Interviewer: The site is a helical surface where greasy side chains lie among charged ones, so a binder has to cover the former without stranding the latter. It belongs to a bacterial copper-sensing transcriptional repressor, and the binder is a 72-residue minibinder.

The target sequence is: MSSNYNKDNLITRLKRIEGQVRGLQKMLEEERRCVDVLTQLSAVKGALNKTAEEIMKGYTKSCILEYEQTGNEKMLDELIQVLSKFREI

The binder starts as: MTERERERRERIRAEAEELYRLLERLFAAWRELNAAGAAGGSPAKDRYEAEYNDAVDEAEDYVEEIRRRRRQ

The predicted pose of the binder on its target:
């Protein structure tokens, strides 16, 4: 795992997302309007997308930094693998 | 440090800098695509999706170019 994306910061983001999901559960229990629930769900998706971006940034920057510092060409293989994940997200 | 080693380090540094630039472009396109997706299926989303795929392709192509150089 890359130090550039700071594990503690990512866990904090995920905890906030967990709270947002619990809020979504509460909205369903309160029989909130469907459009309101979907709006909140869209916000949760946005938060997840931001978290994914931070993970990818940290990992790719770490790969490039190690390549720059050591010439370790295995870091290029790692980078290709991460880029293929961008196509899936 | 030999002249060949200096040239190699300079090449790797330039490659790393270009990779950073390509990734910043990729992440910017990723953010724009996600913002367009929140708007829901607009024709603008198709353009952002194309720009995103182009940015991914460019980054992958550059990595493969580096690998090709090393195999020679």
């Amino acid at each position: 795992m890359s130090s550039n994306y700071n594990k503690d910061n990512l866990i904090t983001r995920l905890k906030r997302i967990e709270g947002q999901v619990r809020g979504l559960q509460k909205m369903l229990e309160e029989e909130r309007r469907c459009v309101d629930v979907l709006t909140q769900l869209s916000a949760v998706k946005g938060a997840l997308n931001k978290t994914a971006e931070e993970i990818m940034k940290g990992y790719t920057k770490s790969c490039i930094l190690e390549y720059e510092q050591t010439g370790n060409e295995k870091m290029l293989d790692e980078l290709i693998q991460v880029l293929s994940k961008f196509r899936e997200i | 440090m030999t002249e060949r080693e200096r040239e190699r380090r300079e090449r790797i540094r330039a490659e790393a800098e270009e990779l950073y630039r390509l990734l910043e472009r990729l992440f910017a396109a990723w953010r724009e695509l996600n913002a367009a997706g929140a708007a829901g299926g607009s024709p603008a989303k198709d353009r952002y999706e194309a720009e995103y795929n182009d940015a991914v392709d460019e980054a992958e192509d550059y990595v493969e170019e580096i690998r090709r150089r090393r195999r020679q």

How do they meet?

Designer: The binder's first helix lies along the target from Y67 and E68, past I64, to E53. Its second faces the target's L76, I80, L83 and R87. All the structures and binding changes here are computed, with nothing measured. Each round mutates the binder and compares it with the baseline, the best design so far.

Interviewer: If E24L and E60Q are made together, is the predicted binder stronger or weaker?

Designer: Neither; it is comparable, so the baseline stays. On the first helix, E24 gives up a salt bridge to the target's K61, and leucine finds no steady partner. On the second, Q60 turns a salt bridge with the target's R87 into a hydrogen bond, keeping contact with L83 but leaving I80. Neither salt bridge seems essential, though the mutations could offset each other.

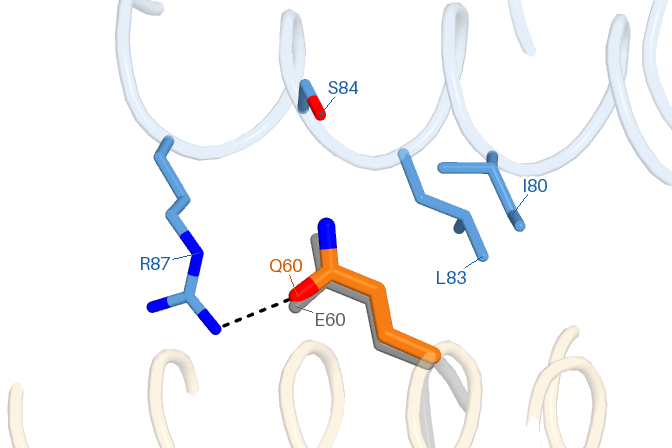
E60Q is shown with the target's I80, L83, S84 and R87, with the old side chain gray, the new one orange and target residues blue. These views use one predicted model apiece and draw its polar contacts as dashes; the discussion ignores those that don't recur across predictions.

Interviewer: Does I12R retain, exceed or fall short of the baseline's predicted binding?

Designer: It exceeds it, and I12R is carried forward. Early in the first helix, isoleucine rests against the target's Y67 and E68. Arginine keeps that packing, reaches G71 and hydrogen-bonds to the backbone of Y67 and E68. These lie near the end of a target helix, where free carbonyls probably welcome a long hydrogen-bond donor.

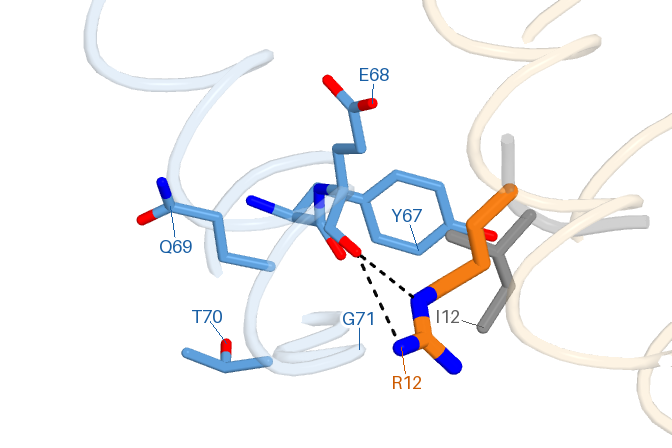
I12R is shown beside the target's Y67, E68 and G71.

Interviewer: Suppose the baseline acquires E60M. Which way does predicted binding move?

Designer: Upward, most likely, and E60M joins the baseline. Glutamate touches the target's L83 and pairs with R87. Methionine drops the salt bridge but lies across I80, L83 and S84. I infer that covering this largely nonpolar patch is worth more than the charge pair.

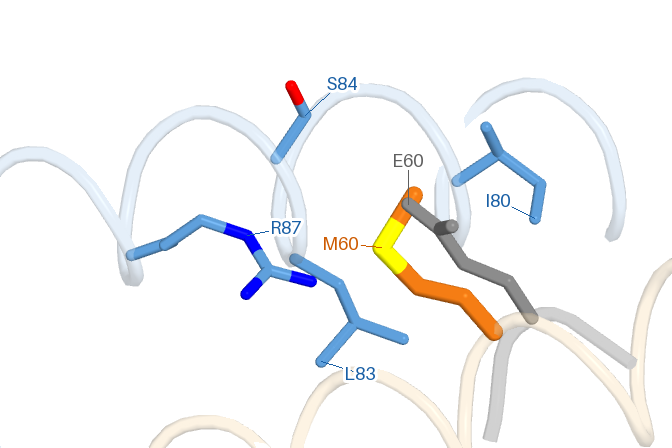
E60M is shown with the target's I80, L83, S84 and R87.

Interviewer: What is L23W likely to do to binding?

Designer: Likely diminish it, so leucine stays. In the middle of the first helix, L23 touches the target's T60, and tryptophan adds L79 and L83. However, the binder's R12, F27 and Y52 lose packing against E68, E53 and R87, respectively. The big ring may be nudging the rest of the interface out of place.

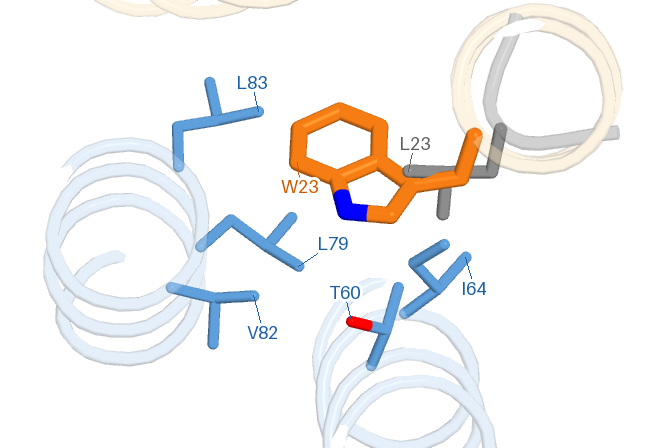
L23W is shown among the target's T60, I64, L79 and L83.

Interviewer: Is L19N with N34L an upgrade?

Designer: No, it is a large predicted downgrade, and both are dropped. In the baseline's first helix, L19 sits against the target's I64 and N34 against N49. The variant cannot be placed on the target with confidence, so its contacts are unknown. Burying a polar amide beside isoleucine could be costly, but N34L may share the blame.

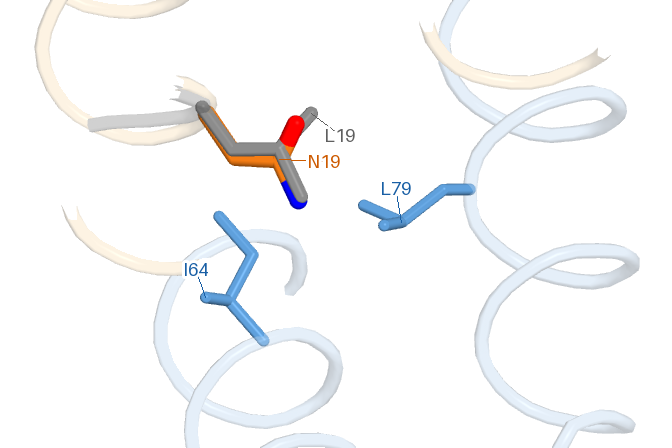
L19N is shown near the target's I64 and L79, with the variant laid onto the earlier design's pose.

Interviewer: With M60G, would you call the modelled binder stronger or weaker?

Designer: Weaker, so methionine stays. Its spread over the target's I80, L83 and S84 shrinks to a glancing touch on I80. The binder's L23 and L26 pick up L83, apparently without making up the loss. Glycine also tends to destabilize a helix.

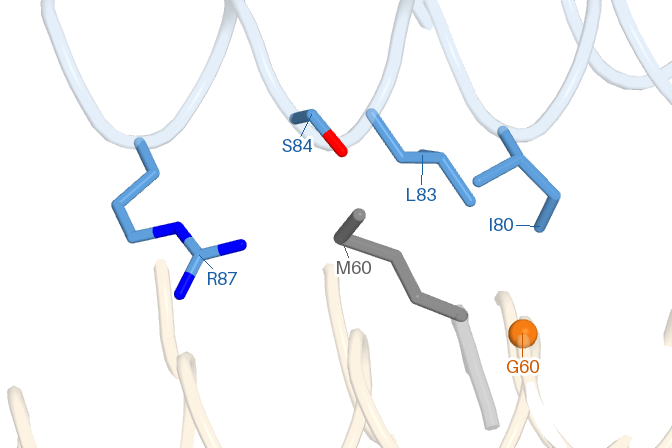
M60G is shown with the target's I80, L83, S84 and R87.

Interviewer: Does N53V match the baseline's computed binding, beat it or fall short?

Designer: It roughly matches it, and the baseline is unchanged. The binder's N53, on the second helix, hydrogen-bonds to the target's R87, which valine only brushes. That bond seems to add little, perhaps because water can serve the arginine equally well.

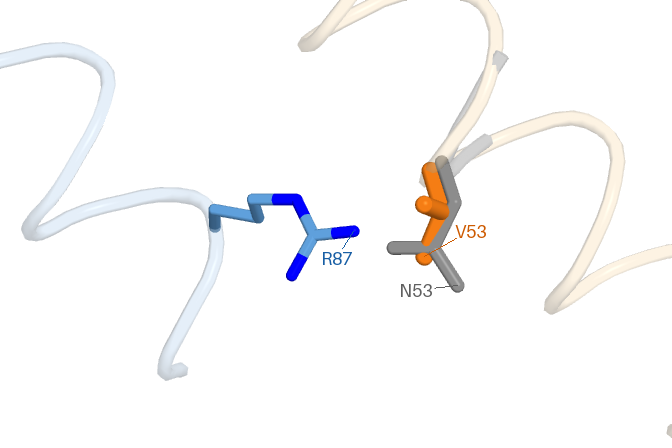
N53V is shown next to the target's R87.

Interviewer: Imagine the baseline with F27Y. Where does predicted binding go?

Designer: Probably nowhere, so phenylalanine stays. This first-helix ring lies against the target's E53, M56, K57 and F86. Tyrosine loses F86 but hydrogen-bonds to T60 and the backbone of M56. The new bonds may only repay the lost packing and the cost of taking a hydroxyl out of water.

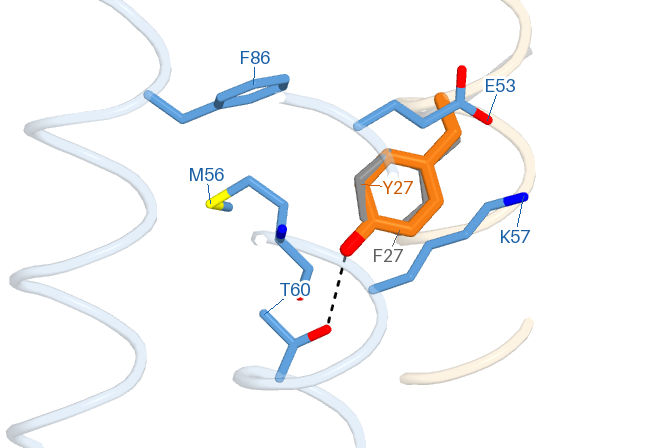
F27Y is shown among the target's E53, M56, K57, T60 and F86.

Interviewer: What are R31E and V56Y together expected to do to binding?

Designer: Likely enhance it, and both are carried forward. On the second helix, valine touches the target's R87, while tyrosine also covers L83 and hydrogen-bonds to its backbone. The binder's L26 and Y52 let go of F86. On the first helix, R31 pairs with the target's E53 but sits near the positive K57. Glutamate removes that repulsion, yet loses the salt bridge and faces E53 with like charge. Tyrosine looks the more plausible source of the gain, but neither mutation is tested alone.

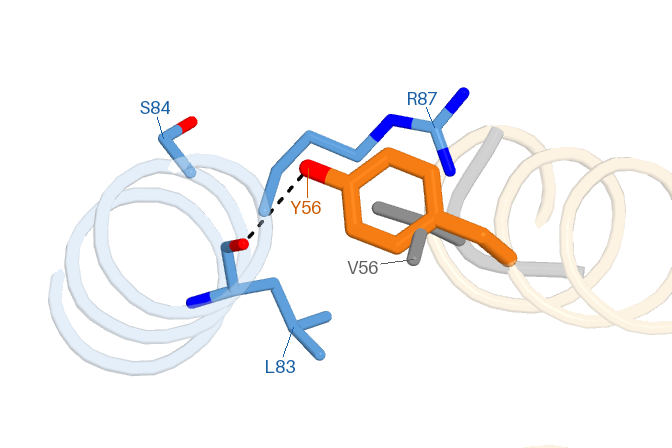
V56Y is shown with the target's L83, S84 and R87.

Interviewer: Do M60A and R70N amount to an upgrade?

Designer: No, a predicted downgrade, and neither is kept. Alanine only grazes the target's I80, where methionine covers I80 and L83. Near the end of the second helix, N70 keeps the hydrogen bond to the target's Y67 but reduces the salt bridge with E73 to a hydrogen bond. The result echoes M60G, though either mutation could contribute.

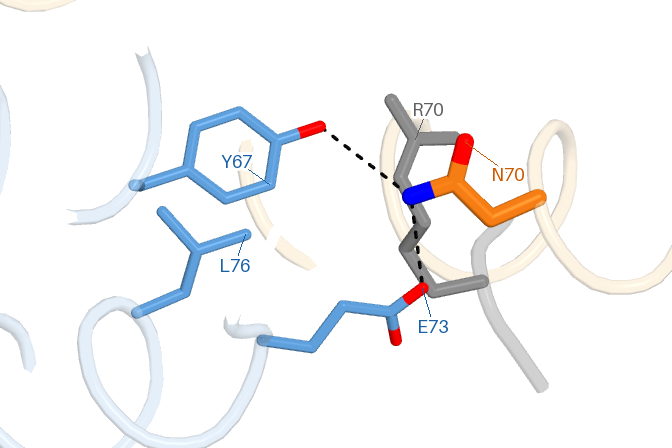
R70N is shown with the target's Y67, E73 and L76.

Interviewer: If Y52L is made, is binding predicted to be stronger or weaker?

Designer: Weaker, so tyrosine stays. This second-helix ring rests on the target's R87, whereas leucine contacts F86. The binder's D57 gains a salt bridge to R87, and its F27 loses E53. An aromatic face may suit arginine's flat charged group better, but these mixed changes don't settle the cause.

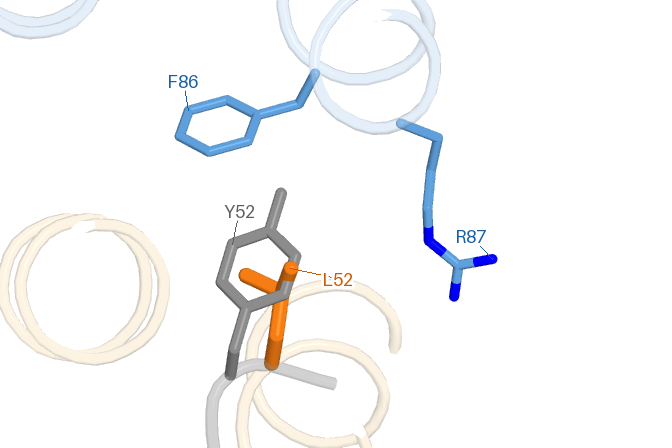
Y52L is shown beside the target's F86 and R87.

Interviewer: Does R12H with Y56I retain, exceed or fall short of the baseline's modelled binding?

Designer: It falls far short, and both are dropped. Histidine still touches the target's Y67 and E68, but loses the backbone hydrogen bonds and G71. Isoleucine contacts the target's F86 and R87, giving up both the packing and the backbone bond at L83. Shorter side chains plausibly loosen both helices' grip at once, though I can't divide the loss between them.

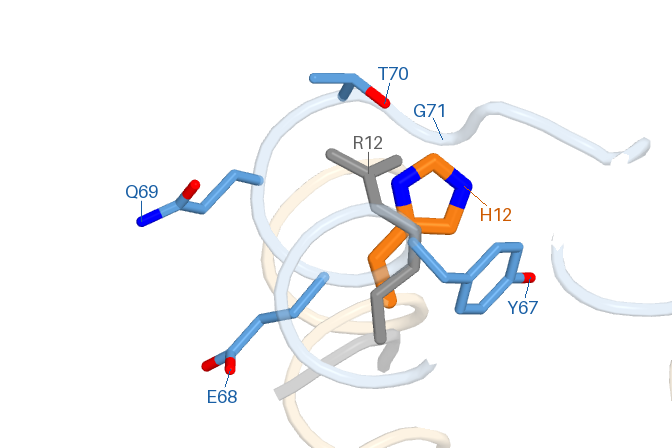
R12H is shown with the target's Y67, E68 and G71.

Interviewer: Suppose the baseline takes on L26R and I66L. Which way does computed binding move?

Designer: Downward, most likely, so neither is kept. On the first helix, L26 only skims the target's L83, and arginine forms a salt bridge with E53. Meanwhile, the binder's F27 and W30 both lose the target's F86. On the second helix, either residue at 66 touches the target's L76. The lost aromatic packing may outweigh the new salt bridge, but I66L can't be cleared.

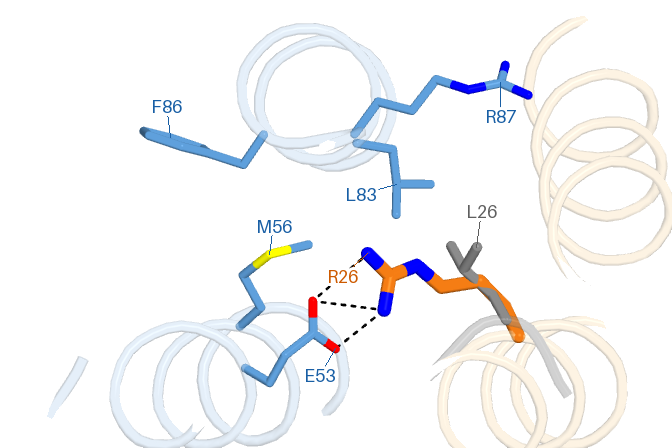
L26R is shown among the target's E53, M56, L83, F86 and R87.

Interviewer: What is A38Q likely to do to binding?

Designer: Likely nothing, and the baseline stands. Alanine, at the far end of the first helix, has no lasting target contact, and glutamine just brushes the target's S42. The position seems too peripheral to matter much.

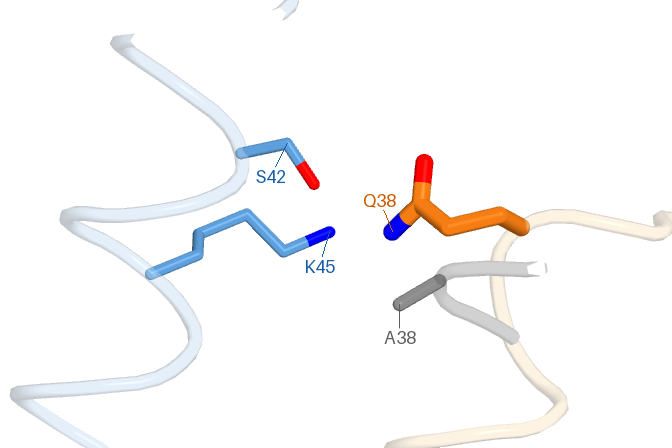
A38Q is shown near the target's S42 and K45.

Interviewer: Is R67K an upgrade?

Designer: No, more of a sidegrade in the predictions, so arginine stays. Both residues reach from the second helix to pair with the target's D77 and lie against I80, and lysine also touches L76. A positive charge on a long chain appears to serve in either form.

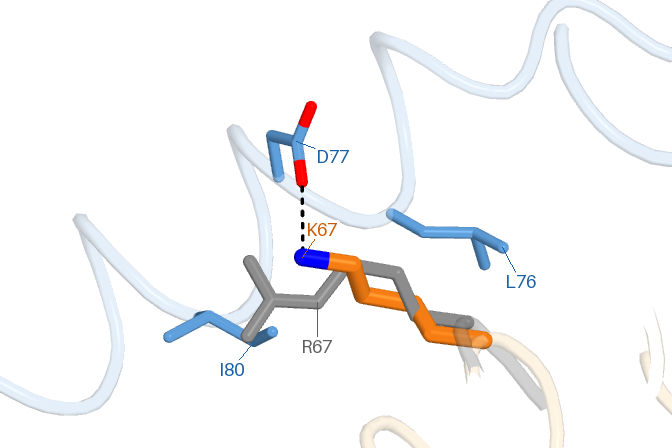
R67K is shown with the target's L76, D77 and I80.

Interviewer: And with R13L, is the predicted binder stronger or weaker?

Designer: Neither, so it isn't adopted. On the first helix, arginine hardly meets the target's E68. Leucine packs against it, while the binder's Y52 loses R87. A nonpolar contact with a charged residue probably offers little.

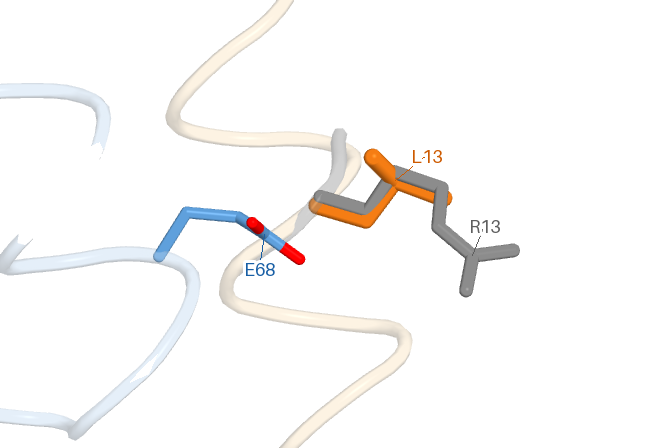
R13L is shown beside the target's E68.

Interviewer: Which design comes out best overall?

Designer: The one carrying I12R, R31E, V56Y and E60M. It is predicted to bind far better than the start, with a confidently modelled interface.

Its sequence is: MTERERERRERRRAEAEELYRLLERLFAAWEELNAAGAAGGSPAKDRYEAEYNDAYDEAMDYVEEIRRRRRQ

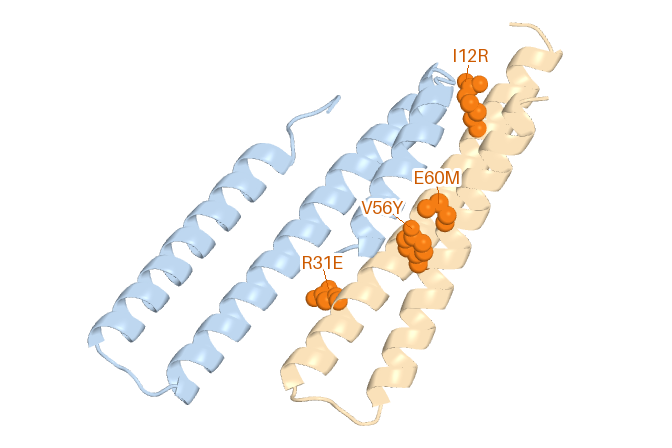
The whole final complex is shown with the target pale blue, the binder pale orange and the side chains that differ from the start as orange spheres.

Interviewer: What does this target want from a binder?

Designer: The predictions favor a long hydrogen-bond donor at binder position 12, reaching the target's backbone at Y67 and E68, and a long nonpolar side chain at 60, covering I80 and L83. They favor tyrosine at 52 against the target's R87, and probably at 56 against L83 and R87, although 56 only changes alongside other mutations.

Around those, the best model keeps the binder's L19 on I64, L23 on T60, and the rings of F27 and W30 on E53 and F86. Its V63 and I66 cover L76, while R67 and R70 pair with the target's D77 and E73. Tyrosine at 27 and lysine at 67 are tolerated, as are the substitutions tried at 13, 38 and 53.

The predictions argue against tryptophan at 23, leucine at 52 and a tiny residue at 60. Less certainly, they warn against a polar residue at 19, arginine at 26, and shortening 12 and 56 together. Extra contacts or salt bridges don't reliably help when packing elsewhere is lost.